Scientist: The target is very short patch repair endonuclease from Pseudomonadota: SVEIYALPGSLLSGNQHQVVKAAVDPDRSYNMSRIRGKDTKPELKMRRALHALGLRFRLHRRDLPGTPDIVLPRWNAVIDIRGCFWHRHAGCRYATMPSSNVTFWKTKFTSNVTRDNRTSESLDKLGWRVAILWECSIRREGENRIAHRLLEWLANGTSHIEI

The starting minibinder is: EEEIELEEDDEVDFEGKKISVKKIKKAIMKVLGLKSIKLKIVKQRKRNGINILYIKINGKKASIIRLRNGRVFLFFEDNIYLLKF

Structure prediction before any mutation:
């Protein structure tokens, strides 16, 4: 299997009930669950906050570039929640560089960043408003403050926000 | 943009329903469990189906947001409260 280094402060801290058996290296199991992205705790927190506000949204529409995490059709907007390690959040303490298997990680990171850029360009060309939401920001500010910022963004009509 | 202050007898338009500043103050006191507050209404933005009322409660910033589903929420000190009028 692909080895994945542990994330500082872990995006899965506290509650991830991963499907990999307990006999597996906890750091590896923990990181593998985190890689799925679509089921991460920060994404769930944001979906719960938006749902509590009564916003109508759809999840993971396959007909859109990059299968955005959250789609808000009323505002022609999408929210893409990014793990800082995998998507290389610039200047972020969680975007560490592994010291072993360097070629594998460089290839993986380059692929992810390239895909992120292409996805954003495609969504923009299709007329979608795009919010990029870094997981470190959700953990730092909390889902309620992020939801407030998202509502302000939805209201102001601009095409892009990065939180 | 200029800040616009409203008096207690003024009304705020929340998508076709006008609500007095006095009623807003009472709703806030109820959800916060306070006997009195100093409420200042700073400005309002009504765009894209989202109605945001920017306020200060005892000098601290807050927002009241109404969505098309008819619910009105207070965002104050990292908490979200459902307001009822």
């Amino acid at each position: 299997s692909v080895e994945i280094y542990a994330l500082p402060g872990s995006l899965l801290s506290g509650n991830q009930h991963q499907v990999v058996k307990a006999a597996v290296d906890p750091d590896r199991s923990y990181n593998m669950s985190r890689i799925r992205g679509k089921d991460t705790k920060p994404e769930l927190k944001m979906r719960r906050a938006l749902h509590a506000l009564g916003l109508r949204f759809r999840l993971h529409r396959r007909d859109l570039p990059g299968t955005p995490d959250i789609v808000l059709p009323r505002w022609n907007a999408v929210i893409d929640i990014r793990g800082c390690f995998w998507h290389r959040h610039a200047g972020c303490r969680y975007a560490t560089m592994p010291s072993s298997n360097v070629t594998f990680w460089k290839t993986k990171f380059t692929s992810n960043v390239t895909r992120d850029n292409r996805t954003s360009e495609s969504l923009d060309k299709l007329g979608w408003r795009v919010a990029i939401l870094w997981e470190c920001s959700i953990r730092r500010e909390g889902e309620n403050r992020i939801a407030h910022r998202l509502l302000e963004w939805l209201a102001n009509g601009t095409s892009h926000i990065e939180i | 943009e200029e800040e616009i202050e409203l008096e207690e007898d003024d009304e705020v338009d929340f998508e076709g329903k006008k609500i007095s500043v006095k009623k807003i103050k009472k709703a806030i006191m109820k959800v916060l469990g306070l006997k009195s507050i100093k409420l200042k209404i700073v400005k309002q933005r009504k765009r894209n189906g989202i109605n945001i009322l920017y306020i200060k409660i005892n000098g601290k910033k807050a927002s009241i947001i109404r969505l098309r589903n008819g619910r009105v929420f207070l965002f104050f000190e990292d908490n979200i409260y459902l307001l009822k009028f």

Colleague: All structures and effects on binding here are computed, judged from predicted interfaces rather than measured.

Scientist: Binder loop residue R68 lies against the target's R74, while K84 has no lasting contact. How would binding shift with R68P and K84R?

Colleague: It would probably strengthen, and this becomes the reference. P68 packs against target R74 and W75, binder L67 gains target L151, and R84 stays free. Proline may help by combining charge relief with a snug, rigid loop, though neither mutation is isolated.

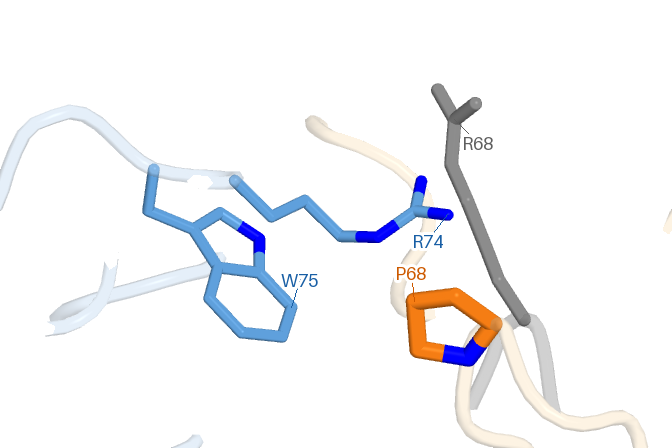
R68P beside target R74 and W75, with the old binder overlaid on the new pose (old side chain gray, new orange, target residues blue). Throughout, dashed lines are the polar contacts of just the one model drawn; the description keeps to bonds found in a majority of the models.

Scientist: Binder strand residue Y54 hydrogen-bonds to target E152, and Y81 has no steady partner. True or false: Y54E with Y81N changes binding very little.

Colleague: True, as predicted, so the reference stands. Neither new residue holds a contact, suggesting that the bond to E152 is dispensable.

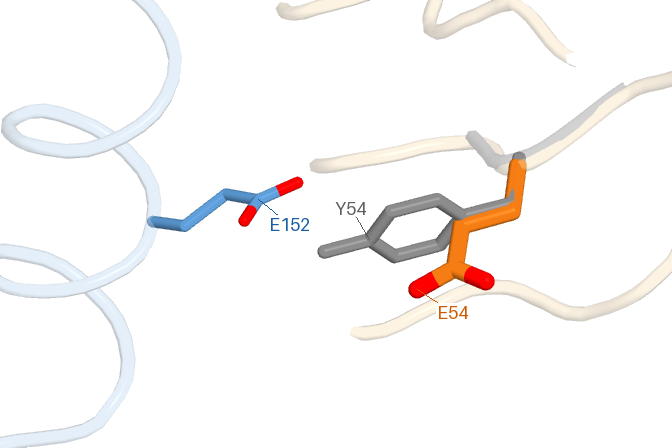
Y54E with target E152.

Scientist: Binder I50, on a strand, nestles against target W75, L154 and A155. R84 is free. Characterise the effect of I50W with R84M.

Colleague: Very unfavourable: predicted binding suffers badly, and we keep the reference. No reliable docking emerges. Tryptophan may be too bulky for isoleucine's niche, though R84M could contribute.

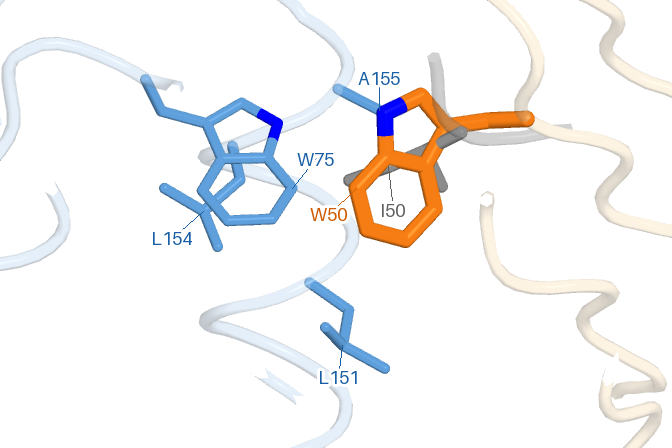
I50W with target W75, L151, L154 and A155.

Scientist: Binder P68 rests on target R74 and W75. How does P68Q, with R84H at the free position, alter the interaction?

Colleague: The predicted interaction is greatly diminished, so both are dropped. Q68 hydrogen-bonds to R74 but loses W75, the binder shifts, and its L67 leaves target L151. H84 finds no partner. Glutamine is uncharged too, so proline's shape or rigidity may matter beyond charge relief.

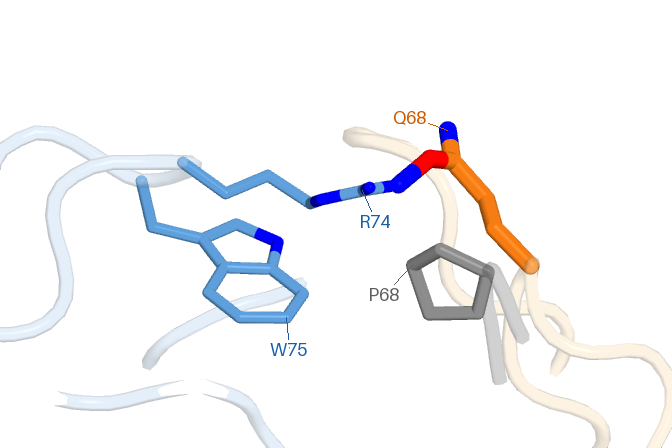
P68Q with target R74 and W75.

Scientist: On the binder's strands, R47 touches target A155 and N156, and F75 packs against target L53, H148 and L151. Does R47Y with F75Q hurt or help?

Colleague: It is predicted to hurt severely, and neither is kept. The binder has no dependable placement. I suspect polar glutamine cannot replace phenylalanine on that greasy patch, but the tyrosine may share the blame.

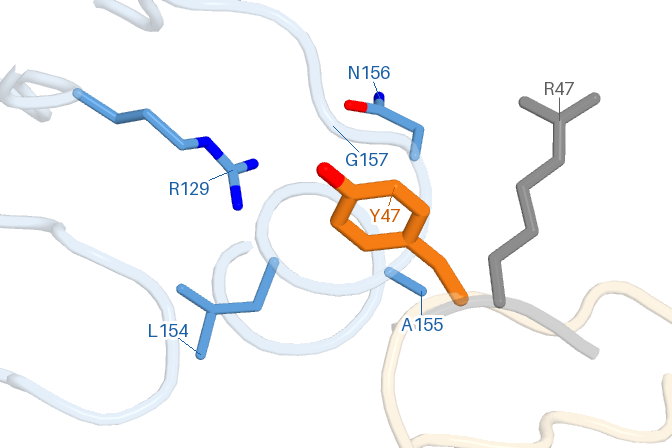
R47Y near target A155 and N156, with the variant overlaid on the earlier pose.

Scientist: Binder strand residue F73 lies on target L53, while Y81 is free. Do F73Y and Y81F leave affinity intact?

Colleague: No, predicted affinity drops sharply, so the reference stays. Y73 keeps L53 and hydrogen-bonds to the backbone of target A52 and L53, while F81 grazes target I4 and Q18. The binder moves, perhaps to accommodate the new hydroxyl. Extra hydrogen bonds need not mean a better fit.

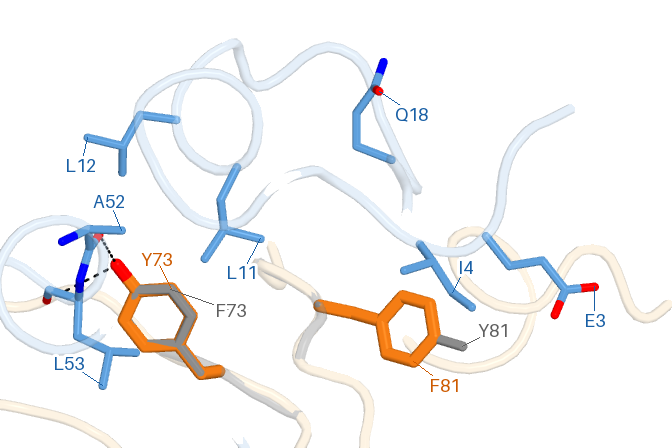
F73Y and Y81F with target I4, Q18, A52 and L53, the old binder overlaid on the new pose.

Scientist: Binder I50 sits against target W75, L154 and A155, and its strand neighbour I52 against target E152. How would binding shift with I50K and I52L?

Colleague: It would likely weaken greatly, so we discard both. No convincing complex forms. Lysine would bring charge into a hydrophobic niche. Together with the tryptophan result, that suggests position 50 prefers something compact and nonpolar, although I52L is not cleared.

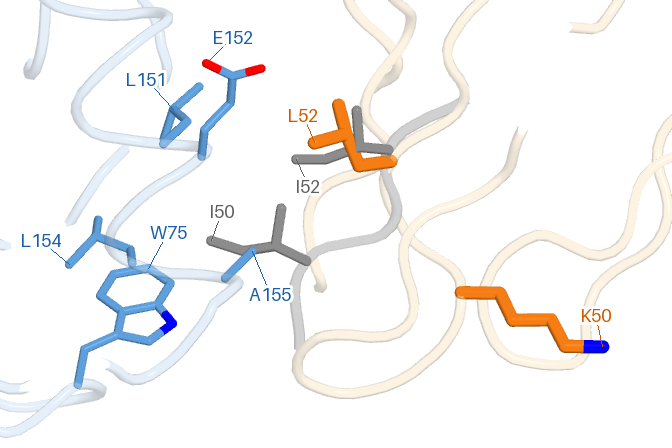
I50K and I52L near target W75, E152, L154 and A155, with the variant overlaid on the earlier pose.

Scientist: Neither the binder's helical K30 nor its R84 has a steady target contact. True or false: K30P with R84M changes binding very little.

Colleague: False; predicted binding deteriorates, and the reference holds. M84 reaches target D27, R28 and S29, with a backbone hydrogen bond to S29, while P30 has no partner. Those contacts don't explain the loss, but proline may disrupt the helix. Since R84M still docks here, I50W looks the likelier cause of that earlier collapse.

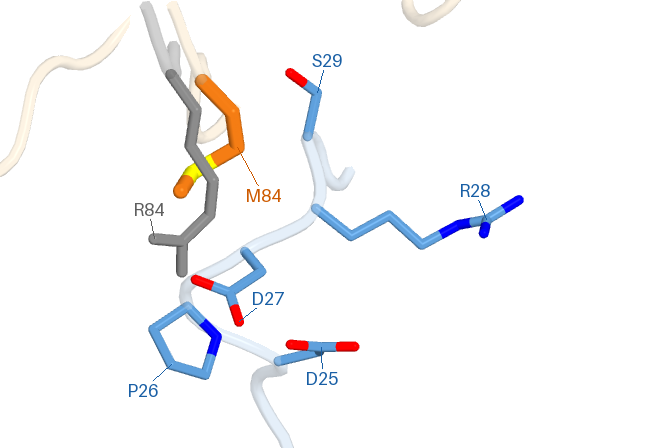
R84M with target D27, R28 and S29.

Scientist: Binder strand residues Y54 and S63 pack against and hydrogen-bond to target E152 and H148, respectively. Characterise Y54S with S63L.

Colleague: Strongly unfavourable in the prediction, with no trustworthy docking, so neither carries forward. Losing Y54 was tolerated before, which points toward S63L. Leucine cannot make serine's hydrogen bond and may crowd H148.

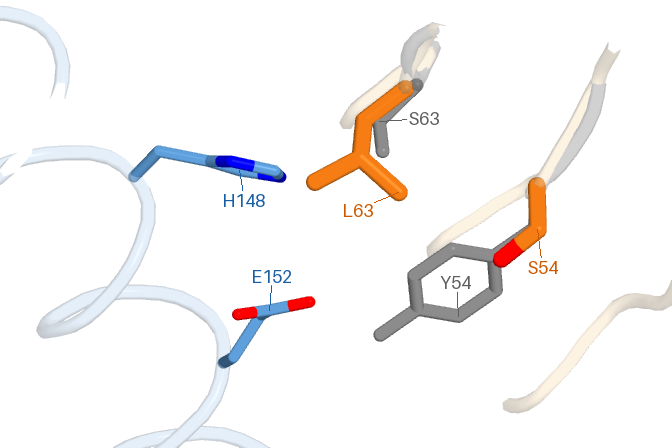
S63L and Y54S near target H148 and E152, with the variant overlaid on the earlier pose.

Scientist: Binder Y81, on a strand, and R84, near the chain's end, both lack stable contacts. How do Y81K and R84T alter the interaction?

Colleague: They leave the modelled interaction essentially unaltered, and the reference with it. Neither replacement engages the target steadily. Arginine at 84 thus seems unnecessary, making proline the likelier source of the first step's gain.

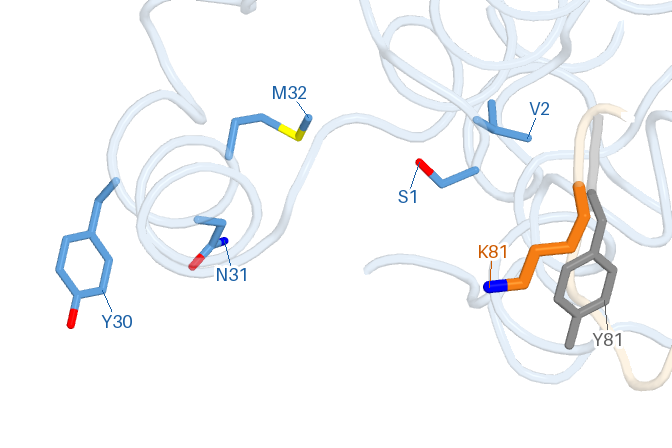
Y81K with target S1, V2, Y30, N31 and M32.

Scientist: Binder strand residue I80 packs against target L53 and N144, beside the free Y81. Does I80R with Y81N hurt or help?

Colleague: It is expected to hurt badly, so we stay with the reference. Neither new residue holds the target, and binder D78 loses its backbone bond to N144. The binder shifts, bringing its I19 onto target L11 and L12. Y81N was tolerated earlier, so the likely cause is charged arginine replacing a hydrophobic contact.

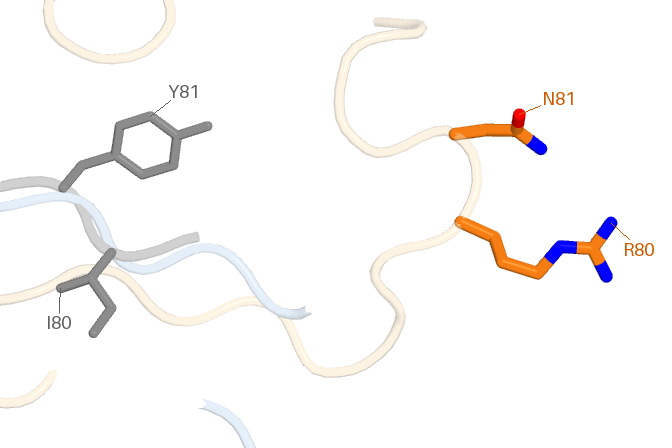
I80R and Y81N, with the old binder overlaid on the new pose and no target residue near enough to draw.

Scientist: Binder loop residue N48 hydrogen-bonds to the backbone of target L154 and A155, and through its own backbone to target W75. Binder N79 brushes target N144. Do N48F and N79S leave affinity intact?

Colleague: Yes, predicted affinity is about the same, so the reference remains. F48 keeps the W75 bond and trades the others for packing on target A155 and G157, while binder R47 loses A155. S79 still brushes N144. The new packing may offset what is lost.

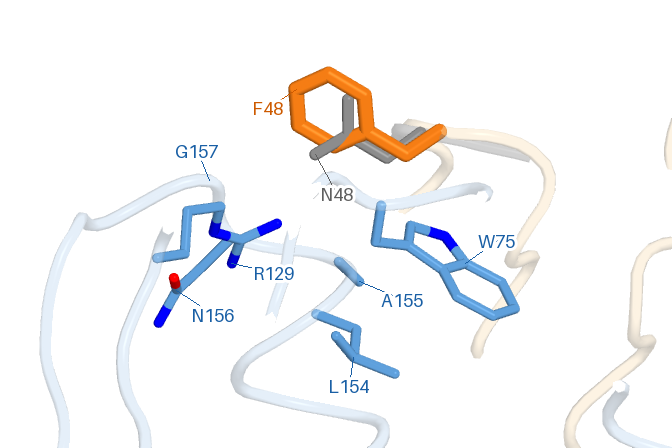
N48F with target W75, L154, A155 and G157.

Scientist: Binder R47 leans on target A155 and N156, while strand residue L82 has no regular partner. How would binding shift with R47G and L82R?

Colleague: It would probably strengthen, making this the new reference. G47 only skims A155, and R82 skims target S1. Binder N48 now packs against target W75, though binder L67 loses target L55. Removing a large side chain may let the adjoining loop settle, but neither mutation can be credited alone.

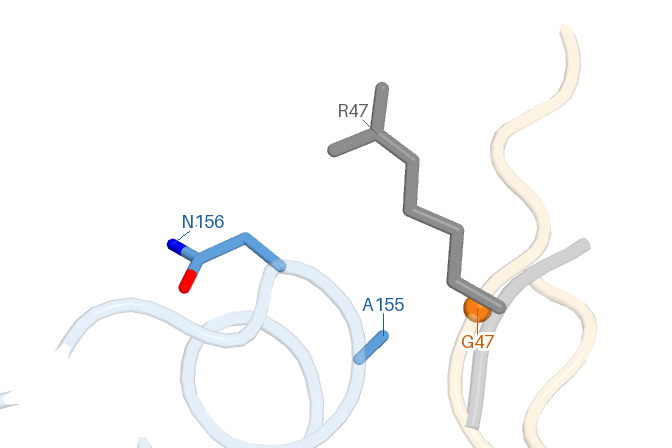
R47G with target A155 and N156.

Scientist: Binder loop residue D78 forms a salt bridge with target R145 and a backbone hydrogen bond to target N144, which binder N79 brushes. True or false: D78E with N79Q changes binding very little.

Colleague: True, by the prediction, and the reference stays. The binder shifts, and E78 keeps the backbone bond but loses R145, while Q79 still brushes N144. The salt bridge appears optional.

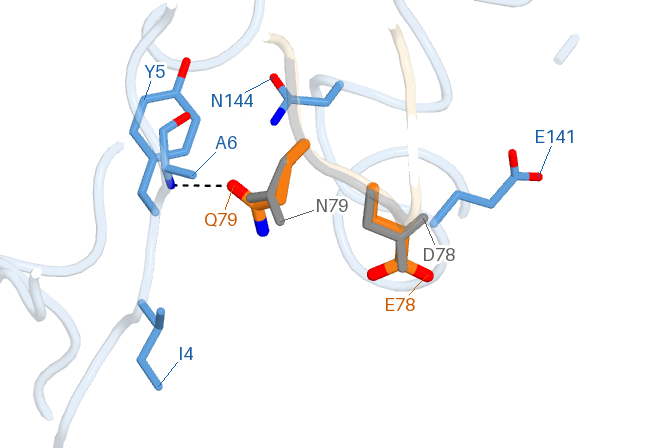
D78E and N79Q near target E141 and N144, with the old binder overlaid on the new pose.

Scientist: The binder's E8, in a loop, and V42, on a strand, make no sustained target contact. Characterise E8D with V42I.

Colleague: Neutral: predicted binding is essentially unaltered, so neither is adopted. Both conservative replacements remain off the interface, which probably explains it.

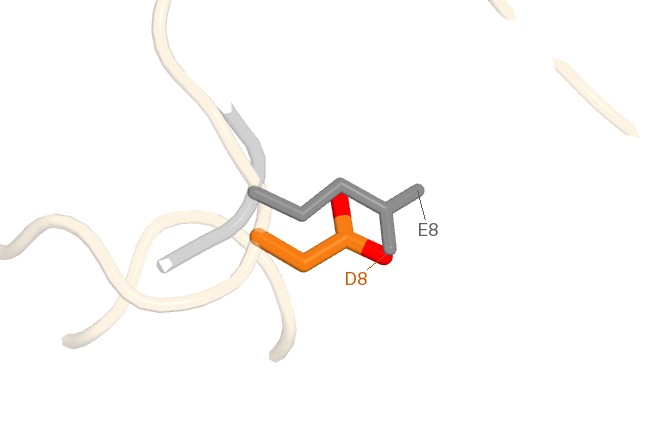
E8D, with no target residue near enough to draw.

Scientist: Which design comes out best overall?

Colleague: The one carrying R47G, R68P, L82R and K84R, with a confidently modelled interface and far better predicted binding than the start. Its sequence is: EEEIELEEDDEVDFEGKKISVKKIKKAIMKVLGLKSIKLKIVKQRKGNGINILYIKINGKKASIIRLPNGRVFLFFEDNIYRLRF

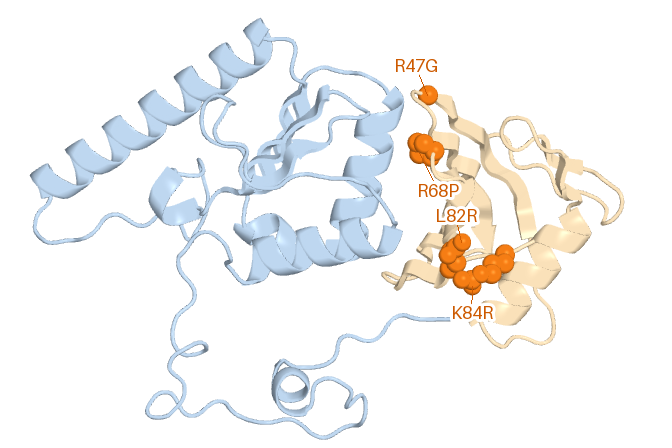
The final complex, with the target pale blue, the binder pale orange and side chains that differ from the start as orange spheres.

Scientist: What does this target want from a binder?

Colleague: The predictions favour a hydrophobic sheet against its helical L53, L151, L154 and A155. That means compact I50 beside target W75, phenylalanines at 73 and 75, and aliphatic I65, L67 and I80. Around these, they favour small, polar S63 against target H148, proline at 68 against target R74 and W75, and glycine at 47 paired with arginine at 82. Binder N69 bonds to the target's backbone, but its importance is untested.

Binder positions 48, 54, 78, 79, 81 and 84 appear more forgiving. The predictions argue against bulk at 50 or 63, charge at 50 or 80, added polarity at 73 or 75, and proline in the helix at 30. Because the mutations come in pairs, each single-position preference remains an inference.